# Tuning a minibinder against a universal stress protein

A binding site that combines a β-strand edge with neighbouring helices poses a mixed chemical problem. The strand's backbone needs hydrogen-bond partners in the proper register, while the greasy and charged side chains around it need compatible neighbours. Here such a site lies on a universal stress protein family member, and the binder is a 64-residue miniprotein. All structures and outcomes below are computed rather than measured, so real binding may differ.

Target sequence: MIVALTGMDGNRDVSDLAEELALLRVAAGNRVLLVCPDPGAYDPQLYDDLVVDASRPVDCGASPADAALARAGVIVALLRREELERPNHAPLLERLREAQRANPGARVLVTVAHGSEPLSAHQTGCVLVFVAQLPGARLADMLILDEQGAYHSHHSELEPAMYKTANVLCAPEVRHLYREVFNR

Starting binder: MKKKKINSLSIVDEDGEEYQVIDVSIDDDGKIDVEEFDVPESLKELSDELTKRMKEAVEKENKQ

Predicted starting complex, target first:
């Protein structure tokens, strides 16, 4: 399956999340191809999954990141806490809407990297307004934390030989996002 | 002595060149082994970090 991750310009957390999802997918017993924003090398006979960091902006004309969004089975949009109350989401929203038009079968999941502090009610409202502007998009069940946060319950269905390894690899929130991406 | 390959990680760089980074295998005793591969200098930092994380996790798995 092709999974494309995107976010606001310069969001290194997108790249880190792509790496973590790829490691979890490897731990689940899969052949994984991790790409810097060009999906052209994906061969389903050689790889089970392609994980693409599609966080680079579109300047003019088609870009590899837009090609990944157009081909993805799942698009993950990652916001940071400091981005939630700023009014400049319009470029990302338009990119995601264009991807939905070109790729109406894609599942769109929105999540937030918010560090050790929980989101305020206002910040949560900002996330919900963002999600509401994307037809059929969903907010992820658990939000991404840099450390163990408010969420500790989740279920993992990973390759049995790698079960404990997956629990050590990534935070519980990332493991839960993995399930939403790959097990649905 | 016998290992079964169960998964792998590869990376494609911005030039479209594909590099194998990690192979994971399991032997007859149930021990998990991580094989790492040489990558170009431009990917070395990323490859080393991914390999380090996988090896540390596998080491804890093997010591149970």
């Amino acid at each position: 399956m092709i999974v494309a991750l995107t976010g606001m310009d310069g969001n290194r957390d997108v790249s880190d999340l792509a790496e973590e999802l790829a490691l979890l997918r490897v731990a689940a017993g899969n052949r994984v191809l991790l790409v810097c924003p060009d999906p052209g090398a994906y061969d389903p006979q050689l790889y089970d999954d392609l994980v693409v960091d599609a966080s680079r902006p579109v300047d003019c004309g088609a870009s590899p990141a837009d090609a990944a969004l157009a081909r993805a089975g799942v698009i993950v949009a990652l916001l940071r806490r400091e981005e939630l109350e700023r009014p400049n989401h319009a470029p990302l929203l338009e990119r995601l809407r264009e991807a939905q038009r070109a790729n109406p079968g894609a599942r769109v999941l929105v999540t937030v990297a918010h560090g050790s502090e929980p989101l305020s009610a206002h910040q949560t409202g900002c996330v919900l307004v963002f999600v509401a502007q994307l037809p059929g998009a969903r907010l992820a069940d658990m939000l991404i934390l840099d450390e163990q946060g408010a969420y500790h319950s989740h279920h993992s269905e990973l390759e049995p030989a790698m079960y404990k390894t997956a629990n050590v690899l990534c935070a519980p929130e990332v493991r839960h996002l993995y399930r939403e991406v790959f097990n649905r | 002595m016998k290992k079964k390959k169960i998964n792998s990680l590869s990376i494609v760089d911005e030039d479209g060149e594909e590099y194998q980074v990690i192979d994971v295998s399991i032997d007859d005793d149930g021990k998990i082994d991580v094989e790492e591969f040489d990558v170009p200098e431009s990917l070395k930092e990323l490859s080393d970090e991914l390999t380090k994380r996988m090896k540390e996790a596998v080491e804890k798995e093997n010591k149970q």

The binder's first strand pairs with the target's backbone from Asn30 to Cys36. Its helix lies across the target's helical residues, including Glu19, Leu23, Thr165 and Leu169. Each mutant is compared with the parent sequence, meaning the best design so far.

## 1. Leucine 9 to phenylalanine

Leu9, on the binder's first strand, rests against target Val26 and Val32. Phenylalanine here is predicted to impair binding, so leucine stays. The mutant cannot be placed reliably on the target, perhaps because the rigid ring is too bulky to fit beside the paired strands.

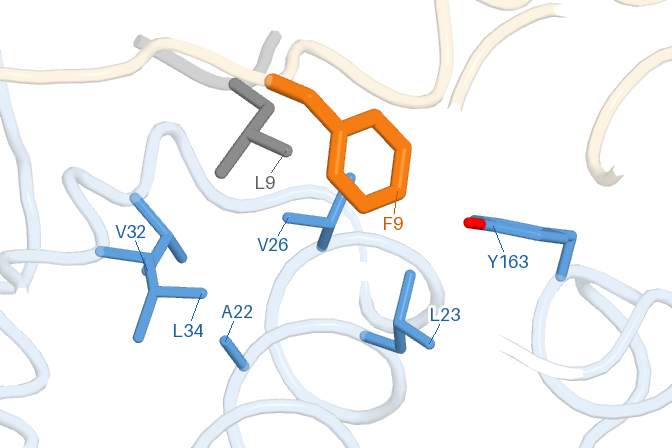
Leucine 9 (gray) to phenylalanine (orange), with target residues including Leu23, Val26, Val32 and Leu34 in blue. Dashes in these pictures mark polar contacts in a single prediction; the text follows the consensus of the predictions, so the two can differ.

## 2. Valine 12 to methionine

Further along that strand, Val12 touches target Leu33, Val35 and Ala41, and pairs with the backbone of Leu34 and Cys36. The change is predicted to improve binding greatly, and this mutant becomes the parent sequence.

Met12 keeps Leu33, Val35 and the bond to Leu34, and reaches Pro39 instead of Ala41. The Cys36 bond disappears, as does a salt bridge from binder Glu14 to target Arg56. The longer, flexible side chain may fit this nonpolar patch well enough to outweigh those losses, though the contacts alone do not explain so large a gain.

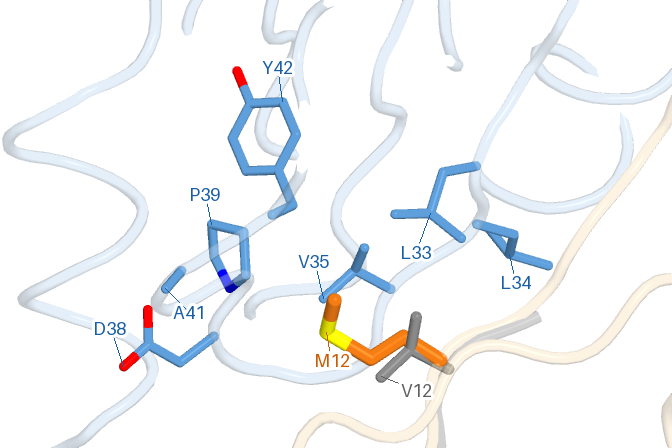
Valine 12 to methionine, beside target Leu33, Val35, Pro39 and Ala41.

## 3. Serine 10 to valine

Binder Ser10 pairs with the backbone of target Val32 and Leu34 and touches Tyr47. Valine is predicted to be harmful and is dropped.

Val10 keeps these contacts and adds target Leu33. Binder Met12 also gains Cys36 and Tyr42, and Met54 gains Ala27. However, binder Ile6 and Val24 leave target Met162, and Leu50 leaves Glu19. The branched side chain may shift the whole binder, so that added local contact comes at a cost elsewhere.

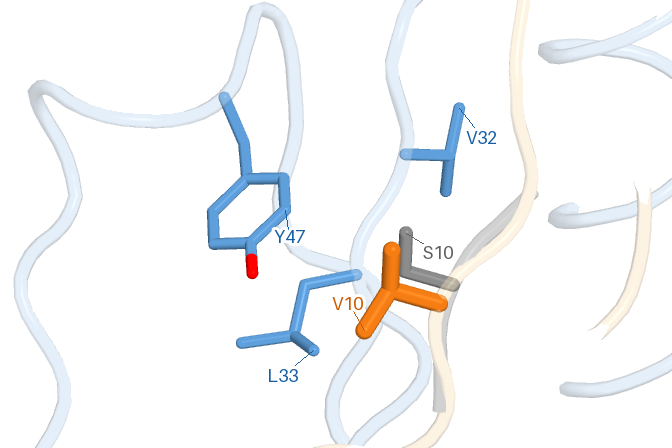
Serine 10 to valine, with target Val32, Leu33 and Tyr47.

## 4. Methionine 54 to aspartate

Met54 extends from the binder's helix onto target Val26. Aspartate is predicted to impair binding severely, so the parent sequence stands. No dependable bound arrangement emerges. A likely cause is that a short, charged side chain removes nonpolar packing and is costly to shield from water.

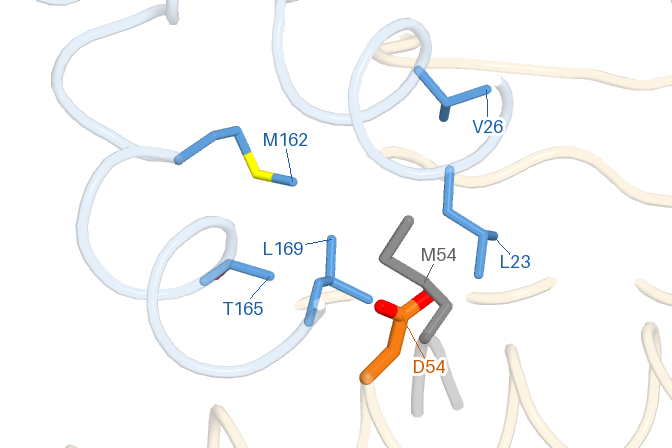
Methionine 54 to aspartate, overlaid on the parent's pose, with target Leu23, Val26, Met162 and Leu169.

## 5. Asparagine 7 to histidine

On the binder's first strand, Asn7 hydrogen-bonds to the backbone of target Val26 and lies against Val26, Gly29 and Asn30. This change is predicted to be neutral and is not kept. His7 preserves the hydrogen bond and trades Asn30 for target Met162, which binder Ile6 releases. These exchanges may simply cancel.

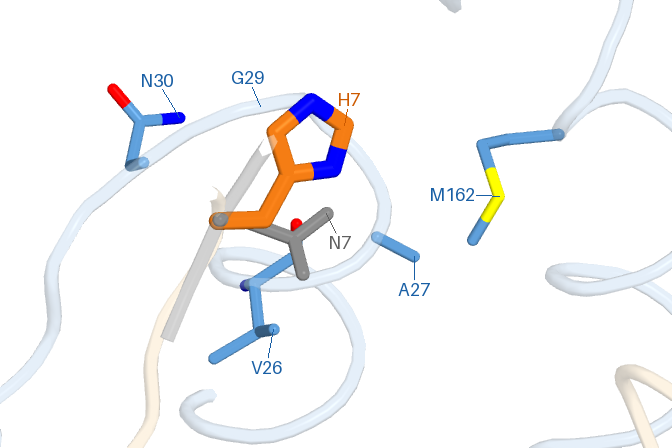
Asparagine 7 to histidine, near target Val26, Gly29, Asn30 and Met162.

## 6. Glutamate 49 to arginine

Glu49 of the binder's helix sits close to another negative charge, target Glu19. Reversing the charge is predicted to make little difference, and glutamate remains. Arg49 forms a salt bridge with Glu19, while binder Ile6 and Val24 lose target Met162. Water competes strongly for surface charges, which may limit the value of the new pair.

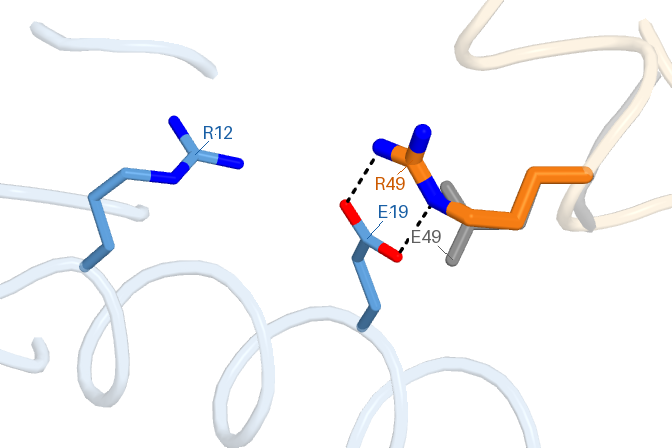
Glutamate 49 to arginine, with target Arg12 and Glu19.

## 7. Isoleucine 22 to phenylalanine

Ile22, on the binder's second strand, has no lasting contact with the target. Phenylalanine is predicted to be helpful and joins Met12 in the parent sequence. The ring reaches target Leu23 and Val26, probably covering hydrophobic surface that isoleucine is too short to bury.

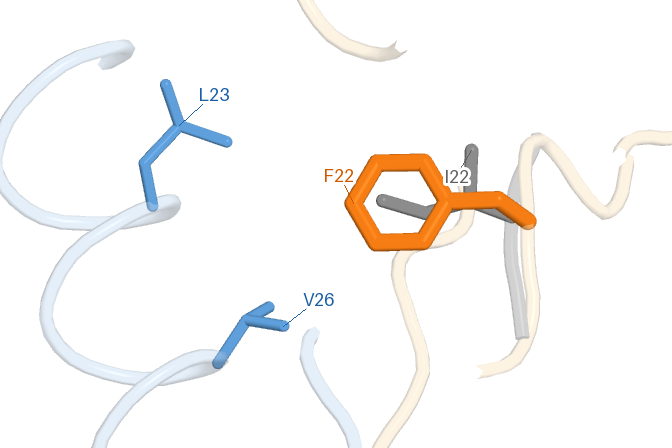
Isoleucine 22 to phenylalanine, beside target Leu23 and Val26.

## 8. Glutamate 49 to arginine, alongside Phe22

In the updated parent sequence, binder Glu49 still lies near target Glu19. Arginine is again predicted to leave binding about the same and is not adopted. This time the salt bridge forms with no losses elsewhere, which supports the idea that it is worth little in itself.

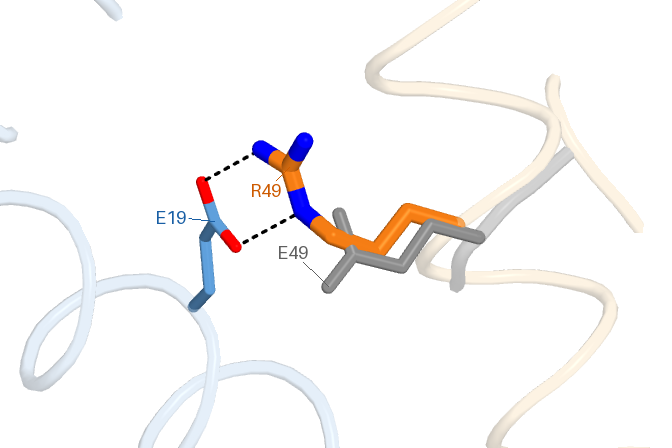
Glutamate 49 to arginine, with target Glu19.

## 9. Serine 8 to tyrosine

Binder Ser8 makes backbone hydrogen bonds with target Asn30 and Val32. Tyrosine is predicted to be harmless but brings no advantage, so serine stays.

Tyr8 lies against target Arg31 and Tyr47 and hydrogen-bonds to the backbone of target Leu46. It keeps the Val32 pairing but loses Asn30. Binder Ile6 and Val24 also come off target Met162, and Glu61 off Lys164, so gains and losses plausibly balance.

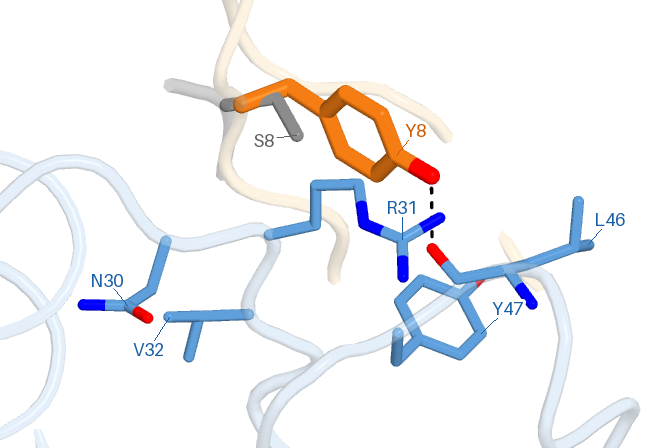
Serine 8 to tyrosine, among target Arg31, Val32, Leu46 and Tyr47.

## 10. Phenylalanine 22 to tyrosine

Binder Phe22 covers target Leu23 and Val26. Adding a hydroxyl to its ring is predicted to impair binding, and phenylalanine is retained.

Tyr22 touches only Val26. Binder Val24 and Ile32 lose target Met162, and Glu61 loses its hydrogen bond to Thr165. The polar hydroxyl may be poorly accommodated on this greasy patch, nudging the binder out of position.

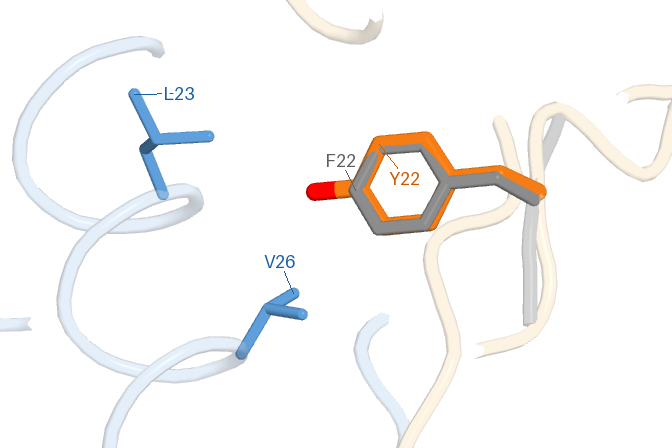
Phenylalanine 22 to tyrosine, with target Leu23 and Val26.

## 11. Asparagine 7 to serine

Binder Asn7 still meets target Val26, Gly29 and Asn30, with a hydrogen bond to the Val26 backbone. The serine mutant is predicted to improve binding and becomes the parent sequence.

Ser7 has the same partners, so the contacts do not explain the gain. Possibly a compact side chain makes the hydrogen bond with less crowding than either asparagine or histidine.

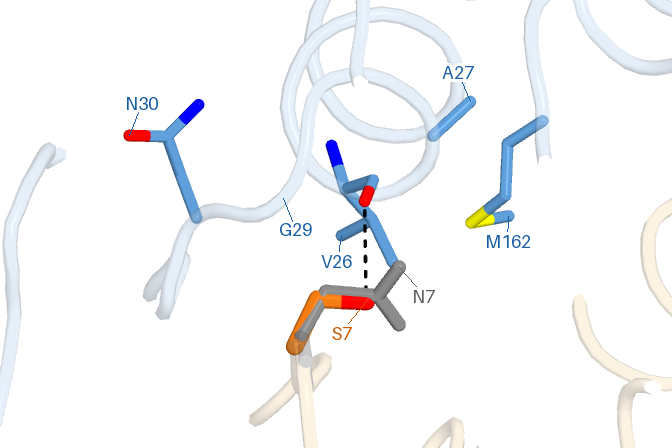
Asparagine 7 to serine, near target Val26, Gly29 and Asn30.

## 12. Isoleucine 11 to valine

Ile11, in the binder's pairing strand, leans on target Leu34. Trimming it is predicted to be harmless, but with no gain, the change is not kept. Val11 still meets Leu34, suggesting that isoleucine's extra carbon contributes little.

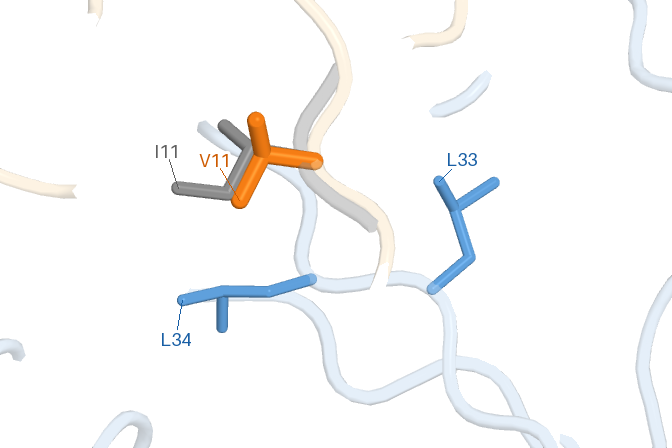
Isoleucine 11 to valine, beside target Leu33 and Leu34.

## 13. Isoleucine 32 to alanine

On the binder's third strand, Ile32 now touches target Ala161. Predicted binding is essentially unchanged with alanine, and isoleucine stays. Ala32 has no persistent target partner, so this loop contact appears dispensable.

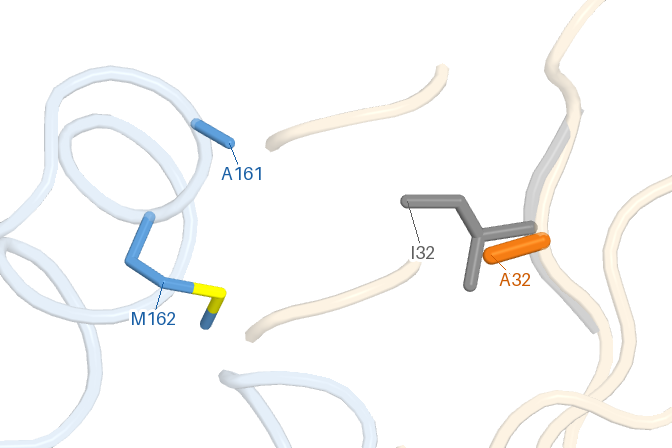
Isoleucine 32 to alanine, with target Ala161 and Met162.

## 14. Arginine 53 to valine

From the binder's helix, Arg53 forms a salt bridge with target Glu20, rests on Leu23 and hydrogen-bonds to the Leu169 backbone. Replacing it is predicted to be neutral, leaving the parent sequence as it is.

Val53 retains only Leu23, and binder Ala57 loses target Thr165. Arginine's polar bonds may barely repay the cost of displacing water.

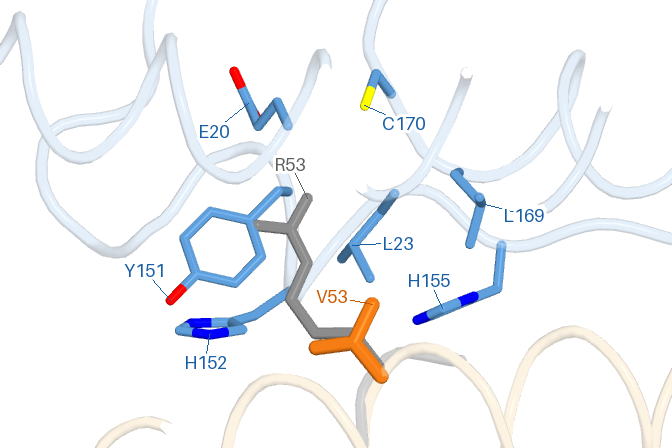
Arginine 53 to valine, near target Glu20, Leu23 and Leu169.

## 15. Serine 10 to alanine

Binder Ser10 sits against target Tyr47 while pairing with Val32 and Leu34. Alanine is predicted to neither help nor harm, and is not carried forward. Ala10 keeps all these contacts, and binder Gln64 picks up target Lys164. Taken with the valine mutant, this suggests that small size matters more here than the hydroxyl.

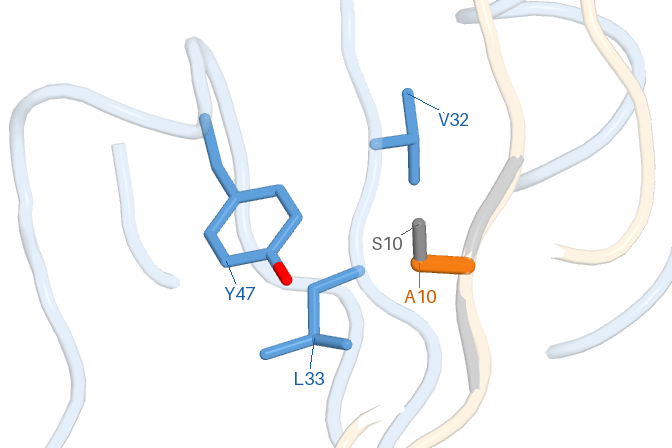
Serine 10 to alanine, with target Val32, Leu33 and Tyr47.

## 16. Leucine 46 to lysine

Leu46 of the binder's helix lies against target Glu19. Lysine is predicted to have little effect, so leucine remains. Despite its opposite charge, Lys46 only grazes Glu19, perhaps because its flexible side chain is just as comfortable in water.

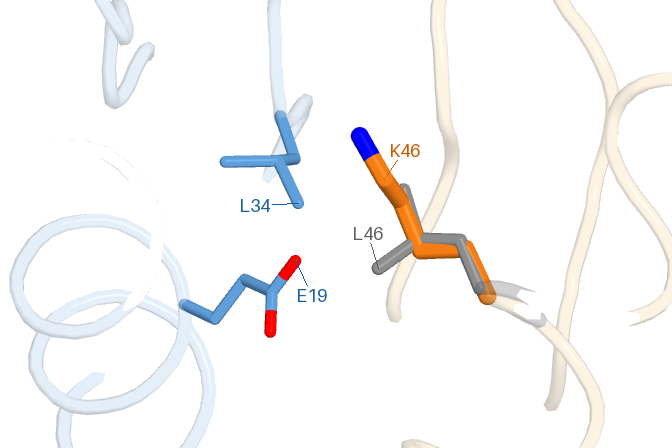
Leucine 46 to lysine, with target Glu19 and Leu34.

## 17. Alanine 57 to histidine

Later in the binder's helix, Ala57 nestles against target Thr165, Val168 and Leu169. The larger residue is predicted to be harmless without being helpful, and alanine is kept. His57 touches only Leu169, and the contacts do not show why losing the others costs so little.

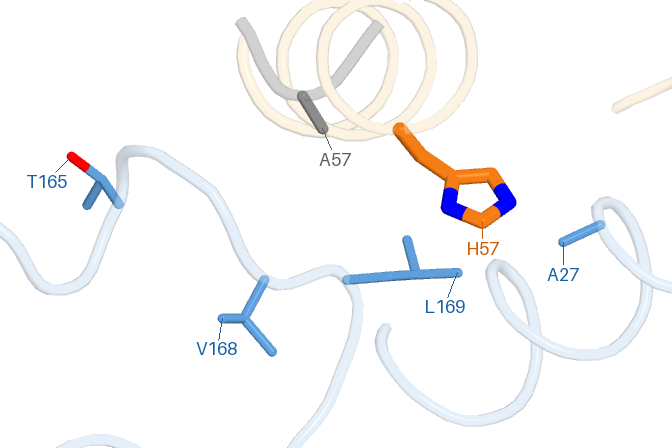
Alanine 57 to histidine, beside target Thr165, Val168 and Leu169.

## The best design and what this target wants

Best sequence overall: MKKKKISSLSIMDEDGEEYQVFDVSIDDDGKIDVEEFDVPESLKELSDELTKRMKEAVEKENKQ

This is mutant 11, which carries valine 12 to methionine, isoleucine 22 to phenylalanine and asparagine 7 to serine. It is predicted to bind far better than the starting binder, and its interface is modelled with confidence.

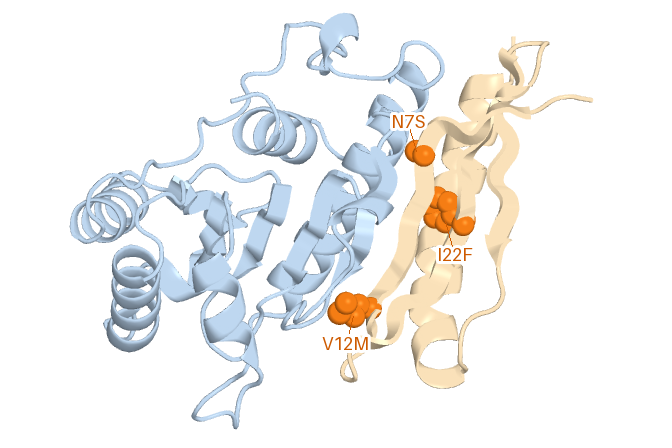
The final complex, with the target pale blue, the binder pale orange and side chains that differ from the start as orange spheres.

The predictions favor a binder that pairs its first strand with the target's strand edge and surrounds that pairing with well-fitted nonpolar side chains. Binder Leu9, Phe22 and Met54 converge on target Val26, with Phe22 also covering Leu23. A long, flexible methionine at binder position 12 suits target Leu33, Val35 and Pro39. Small residues are favored at binder position 7, where serine hydrogen-bonds to the target backbone, and at position 10, where serine or alanine serves.

The changes to avoid are a bulky ring at binder position 9, a branched valine at 10, a ring hydroxyl at 22 and, above all, a negative charge at 54. Binder positions 8, 11, 32, 46, 49, 53 and 57 tolerate the changes tried, and pairing charges with target Glu19 or Glu20 offers little predicted benefit.